# Shaping a minibinder against a phage VRR-NUC domain

The site on this VRR-NUC endonuclease domain-containing protein, from unclassified Caudoviricetes, posed a problem of mixed chemistry. Aromatic and aliphatic side chains lay among lysines and a polar loop, so a partner had to cover nonpolar surface while accommodating charges and hydrogen-bonding groups.

Target sequence: MATTPEGKVKAEVKKVLAQFGEHIDGFWPVPSGLGESHLDYVGCVDTPQGGRFFAIETKAPGKKPTPRQALRIENVKKAGGVVFVIDGTPKTDTVGQLFSWLKVVTSGGNS

Starting minibinder, 84 residues: QKFVLNLGGGLISIDQMSPKNILDYLQFRLDRFPKSDKKRYRKLKNLISKIKSVYRKYRRSGGSPKYLKEFEKLAEEFVEVAQQ

The predicted pose of the binder on its target:
């Protein structure tokens, strides 16, 4: 079972993150039976305005975060972080949202 | 002059994207577009060729509003085709 729908989405996300690797430090937390639910990826991207925390939850196409994940997403946003829910649906192109955001924030924007 | 790329609930404002960032996104989307959808893929390939040509003219002109307007029109068309 090497490739699941969600696994394919994760692979696409990893390719995007690698394209910006010189600007990003982050990791894919290992699930723990003892801790709180966490999102699939957490990172910090170096921007001209300072480092920016972001997180990514990956889903199979058309799937949504669980209630626990939705609460985590909201808490990250309230703390000023950026969160992407990426499901690989071609029409919404959520992988493209991540790509575009990374292009914008690493490009020096305001000069 | 701005336009909004509909990225399906994305919060990225188009006024934060330079023409280069937009072109890079469009190329990224084409690279991942299913080649099995031959009609749309061919249409998207043709569009990105036109977009690249207009982008070169935009750069050579020092940022001509005429070429920027054409670039934005073609970029919008690309996204609409990709979302059909």
């Amino acid at each position: 079972m090497a490739t699941t729908p969600e696994g394919k989405v994760k692979a696409e996300v990893k390719k995007v993150l690698a394209q910006f690797g010189e600007h990003i430090d982050g990791f894919w937390p290992v699930p723990s039976g003892l801790g709180e639910s966490h999102l699939d990826y957490v990172g910090c991207v170096d921007t001209p305005q300072g480092g920016r925390f972001f997180a990514i939850e990956t889903k199979a196409p058309g799937k949504k975060p669980t209630p626990r994940q939705a609460l985590r997403i909201e808490n990250v946003k309230k703390a000023g972080g950026v969160v992407f829910v990426i499901d690989g649906t071609p029409k919404t192109d959520t992988v493209g949202q991540l790509f575009s955001w990374l292009k914008v924030v690493t490009s020096g924007g305001n000069s | 002059q701005k336009f909004v790329l509909n990225l399906g609930g994305g919060l990225i404002s188009i006024d934060q994207m330079s023409p280069k960032n937009i072109l890079d996104y469009l190329q990224f989307r084409l690279d991942r577009f299913p080649k099995s959808d031959k009609k749309r893929y061919r249409k998207l390939k043709n569009l990105i060729s036109k977009i690249k040509s207009v982008y070169r003219k935009y750069r050579r002109s020092g940022g001509s509003p005429k070429y920027l307007k054409e670039f934005e029109k073609l970029a919008e068309e690309f996204v609409e085709v990709a979302q059909q």

All structures and binding outcomes here are computational predictions, and none came from an assay. Mutations and residues belong to the binder unless marked as the target's.

In the starting design, the initial lead, helix 1 supplied most of the interface. Y25 and F28 rested on target G96 and F99, D24 paired with target K103, and Y25, R29 and R32 converged on target D93. In a binder loop, L7 met target Q97, and I12 lay against target W101 and V104.

## 1. D24I/Y25F

With D24I/Y25F, predicted binding fell sharply. In helix 1, isoleucine removed the carboxylate that paired with target K103, and phenylalanine removed the hydroxyl that hydrogen-bonded to target D93. The design could not be placed reliably on the target, and either polar loss may have been responsible.

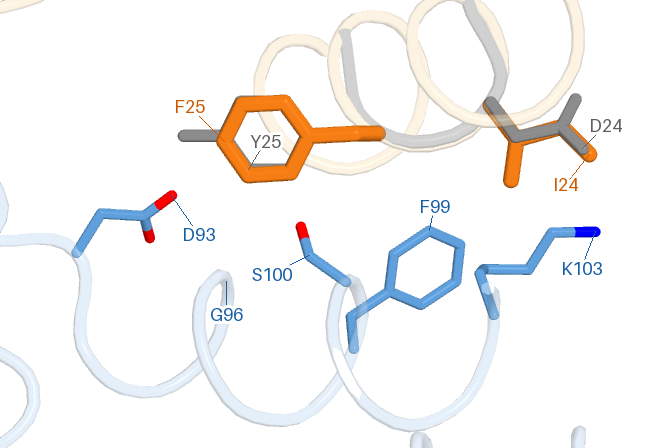
D24I/Y25F is laid onto the earlier pose near target D93 and K103, with old side chains gray, new ones orange and target residues blue. These views use one predicted model apiece and draw its polar contacts as dashes; the text goes by what most predictions agree on, which may be fewer bonds.

## 2. N21S/R29Y

When N21S/R29Y was applied to helix 1, binding was predicted to go down. Y29 still touched target D93 but lacked the arginine's salt bridge to it and hydrogen bond to the target P90 backbone. Position 21 only grazed the target before and after, making the lost arginine the likelier cause.

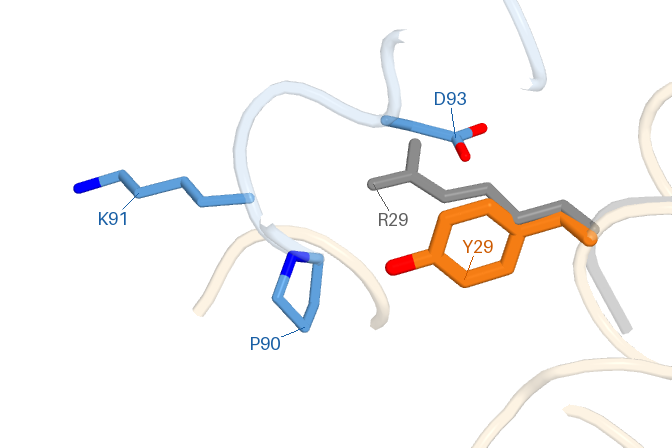
R29Y is shown beside target P90, K91 and D93.

## 3. G8N/Q16Y/R32M/Q83V

Our model suggested that G8N/Q16Y/R32M/Q83V severely hindered recognition of the target, leaving no dependable pose. Neutral methionine could not reproduce the salt bridge from R32 to target D93. Loop residue G8, Q16 in strand 2 and Q83 in helix 3 had made little or no contact, although their replacements may also have contributed.

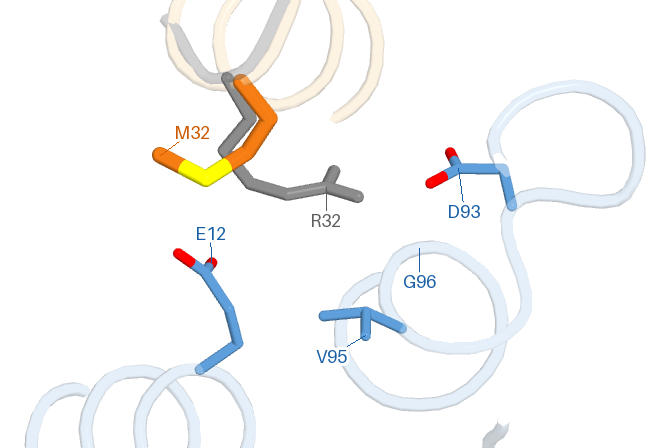
R32M is overlaid on the earlier pose near target D93, V95 and G96.

## 4. L7M/I12P/M17W/Y25M

For the L7M/I12P/M17W/Y25M variant, the interface was predicted to bind far worse. M25 lay against target S100, giving up the tyrosine's contacts with target D93, G96 and F99. The M7 backbone hydrogen-bonded to target Q97, P12 met target V82, F84 and W101, and W17 in strand 2 covered target S100 and V104. This new packing apparently could not offset the losses.

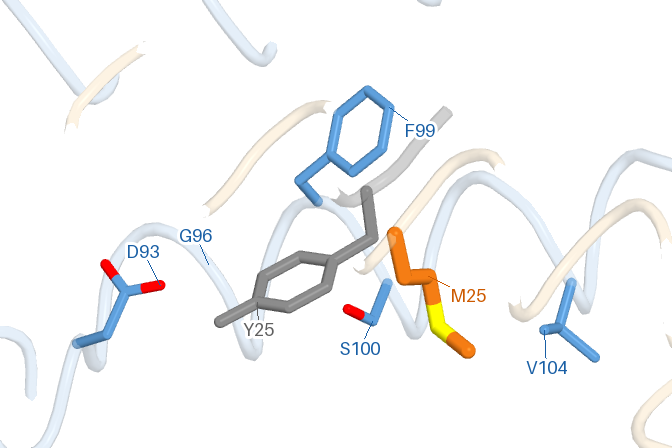
Y25M is shown among target D93, G96, F99 and S100.

## 5. G9V/D24E/R32N/Q83A

In predicted binding, the G9V/D24E/R32N/Q83A variant was badly impaired, and its placement was uncertain. N32 removed a positive charge beside target D93, while E24 lengthened the acid facing target K103. Valine may also have restricted the loop at G9, whereas Q83 had only brushed target K91.

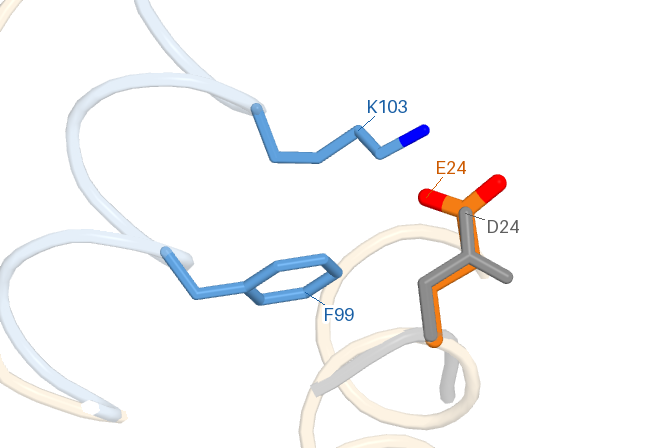
D24E is shown with target F99 and K103.

## 6. N21W/Q83Y

With N21W/Q83Y, computed binding dropped steeply, and no credible pose emerged. N21 had skimmed target K103, V104 and S107, and Q83 had skimmed target K91. Large rings may have crowded these margins, but such light contacts did not establish a cause.

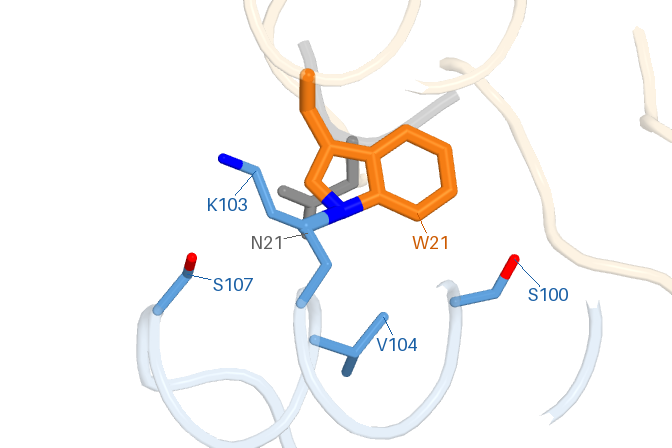
N21W is shown near target K103, V104 and S107.

## 7. L7N/G9K/Q16Y/F28M

When L7N/G9K/Q16Y/F28M was applied, expected binding fell far below that of the current lead, with no reliable placement. Flexible methionine replaced the ring that covered target V16, G96 and F99, and polar asparagine replaced the leucine against target Q97. Poorer nonpolar packing was plausible, though inseparable from the changes at positions 9 and 16.

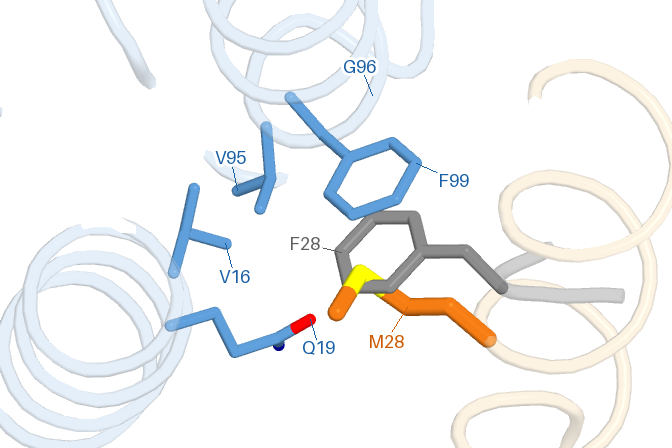
F28M is shown against target V16, G96 and F99.

## 8. L11E/I12H/D15M/K52R

Our model suggested that L11E/I12H/D15M/K52R enhanced recognition of the target, and this design became the current lead. The binder shifted, and loop position 11, previously unengaged, formed a salt bridge with target K77. H12 left the isoleucine's patch to lie on target F84 and hydrogen-bond to the target V83 backbone.

In strand 2, M15 settled against target Q97, S100 and W101, where aspartate had made no lasting contact. Methionine is cheaper to bury than a carboxylate, which probably suited the neighbouring tryptophan. The G9 backbone also gained a hydrogen bond to target Q97, while R52 in helix 2 stayed out of the interface. No single mutation could be credited.

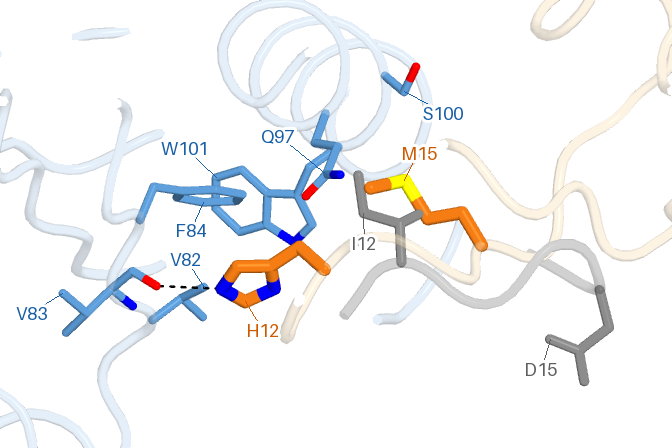
I12H and D15M are shown near target V83, F84 and W101, with the old binder laid onto the new pose.

## 9. D24A/Y25P/R29S/R32L

For the D24A/Y25P/R29S/R32L variant, modelled binding was far worse and the pose was unresolved. These mutations stripped helix 1 of the side chains that bonded to target D93 and K103. Proline, lacking a backbone NH, may also have distorted the helix.

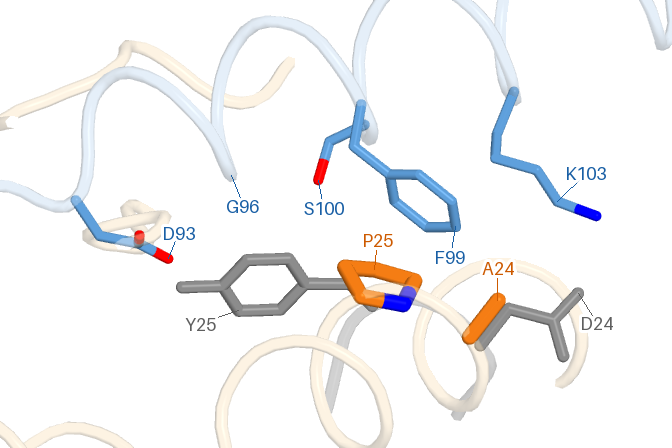
D24A and Y25P are overlaid on the earlier pose near target D93, F99 and K103.

## 10. K2N/E80K/Q83N

In predicted binding, the K2N/E80K/Q83N variant was improved, and it became the current lead. The shorter amide at position 83 kept its packing against target K91 and added a hydrogen bond to that residue's backbone, while R29 lost its own bond there. Neither N2 near the amino terminus nor K80 in helix 3 held a contact, but indirect contributions remained possible.

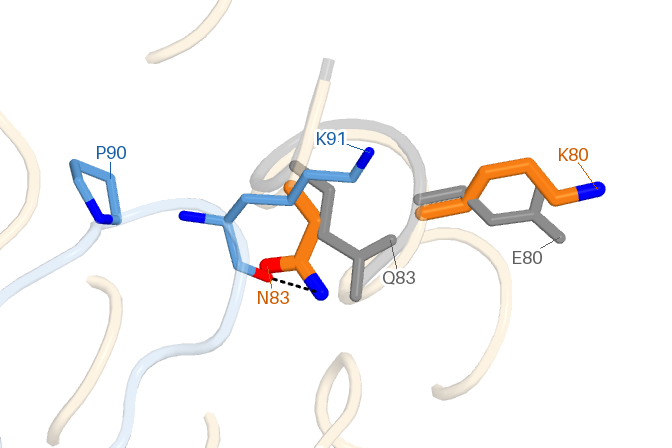
Q83N and E80K are shown with target P90 and K91.

## 11. Q16Y/Y25A

With Q16Y/Y25A, predicted binding went down. A25 touched target F99 but lost the tyrosine's hydrogen bond to target D93 and its packing against target G96. N83 also let go of target K91. Position 16 still only grazed target V104, which pointed to Y25A as the likelier cause.

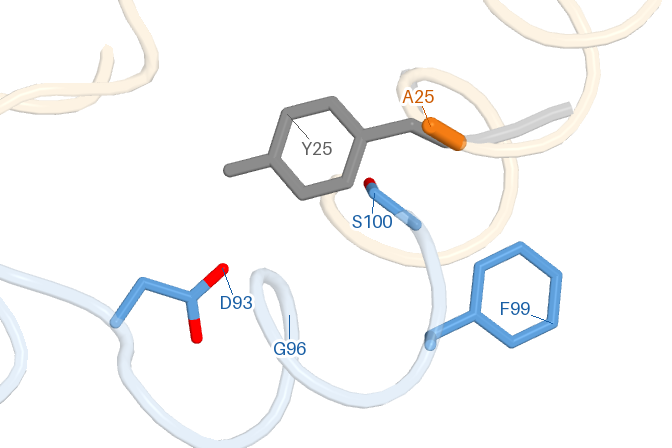
Y25A is shown near target D93, G96 and F99.

## 12. Q16V/N46S

When Q16V/N46S was applied, computed binding stayed roughly flat, and the current lead was retained. Position 16 brushed target V104 with either side chain, and position 46 in helix 2 remained outside the interface, consistent with their tolerating these changes.

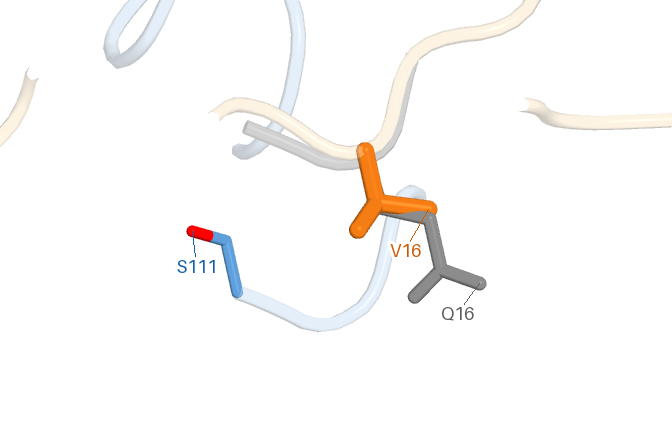
Q16V is shown with target S111.

## 13. N2Y/N6K

Our model suggested that N2Y/N6K enhanced recognition, making this design the current lead. Neither position 2 nor position 6, in strand 1, held a target contact before or after. Nearby, however, the L7 backbone gained a hydrogen bond to target Q97, G9 bonded backbone to backbone with target T92, and H12 added packing against target Q97. N83 lost its hold on target K91. The benefit may have come indirectly, through a better-seated loop.

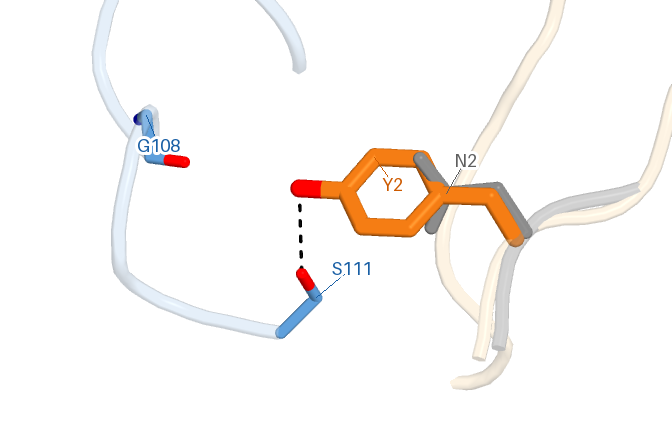
N2Y is shown with target G108 and S111.

## 14. N21Y/R29S

For the N21Y/R29S variant, the interface was predicted to bind far worse, without a trustworthy pose. In the current lead, N21 lay against target K103 and hydrogen-bonded to target S107, a fit that tyrosine may have disrupted. Serine lacked the charge and reach with which R29 had engaged target D93 and the backbone of target P90 and K91.

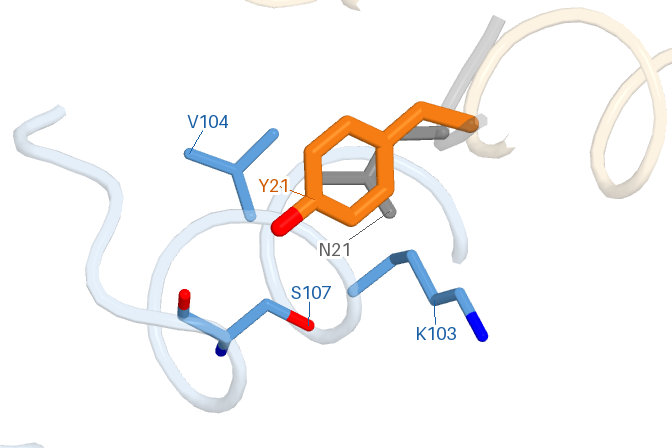
N21Y is shown beside target K103, V104 and S107.

## 15. E11Y/F28Y/R29Q

In modelled binding, the E11Y/F28Y/R29Q variant was strongly impaired. Y11 lost the salt bridge to target K77, and Q29 offered target D93 a hydrogen bond without a complementary charge. Y28 stayed on target V16 and F99 but left target G96. The binder shifted, breaking the backbone bonds from L7 to target Q97 and from G9 to target T92. Several losses probably combined.

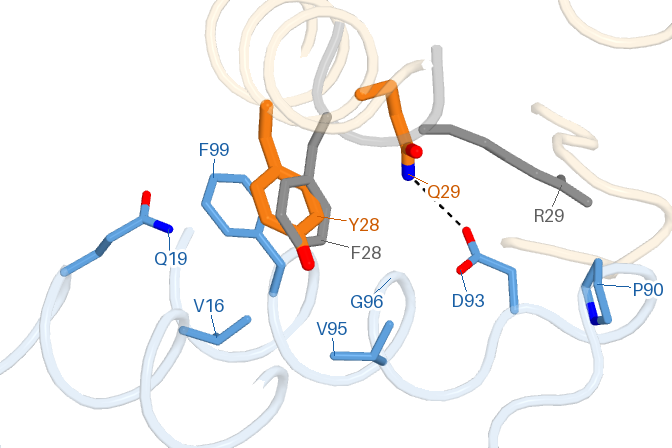
F28Y and R29Q are shown among target V16, D93, G96 and F99.

## 16. S13D/Q16M/D24E

With S13D/Q16M/D24E, predicted binding fell sharply. E24 preserved the salt bridge to target K103 but no longer touched target F99, hinting that length mattered alongside charge. Loop position 13 still only brushed target Q97, and M16 made no lasting contact. The bonds from L7 to target Q97 and from G9 to target T92 disappeared, as did M15 packing against target V104, but the responsible mutation was unclear.

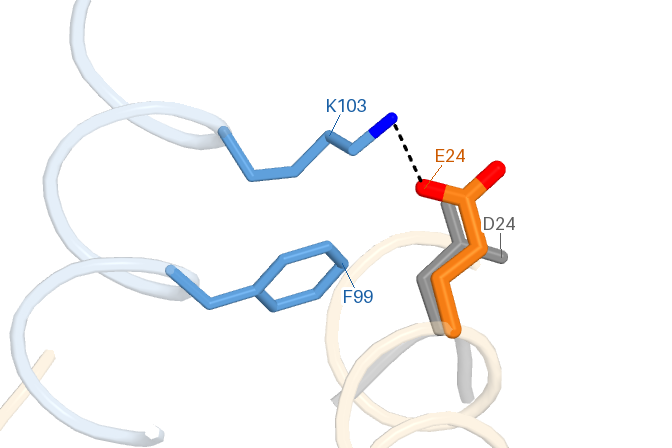
D24E is shown beside target F99 and K103.

## What the predictions favored

Design 13 was the best overall, with far better predicted binding than the start. It carried K2Y/N6K/L11E/I12H/D15M/K52R/E80K/Q83N.

Final sequence: QYFVLKLGGGEHSIMQMSPKNILDYLQFRLDRFPKSDKKRYRKLKNLISKIRSVYRKYRRSGGSPKYLKEFEKLAEEFVKVANQ

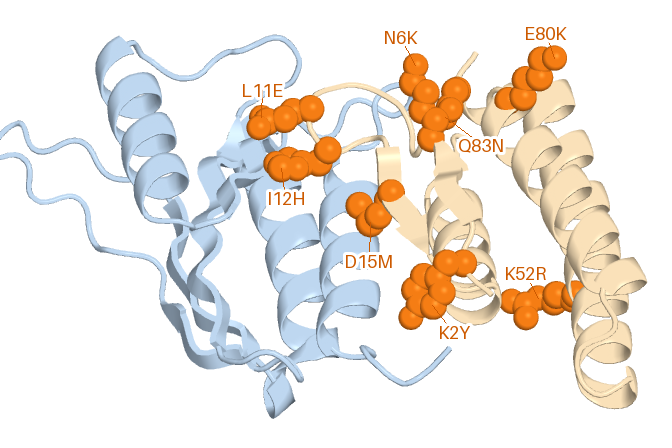
The final complex is shown with the target pale blue, the binder pale orange and side chains that differ from the start as orange spheres.

The predictions favored preserving the chemistry of helix 1: a tyrosine hydroxyl at 25 and arginines at 29 and 32 around target D93, phenylalanine at 28 over target V16, G96 and F99, a short acid at 24 for target K103, and a small amide at 21 near target S107. Beyond that helix, they favored an acid at 11 for target K77, a hydrogen-bonding ring at 12 beside target V83 and F84, a flexible nonpolar side chain at 15 against target W101, and a loop backbone able to reach target T92 and Q97.

Mutations were always tested in groups, so these individual preferences remained inferences. Even so, every design that altered the binding face of helix 1 was predicted to bind worse. The changes to avoid were removing the partners of target D93, neutralizing or lengthening D24, replacing F28, and placing a bulky aromatic at position 21.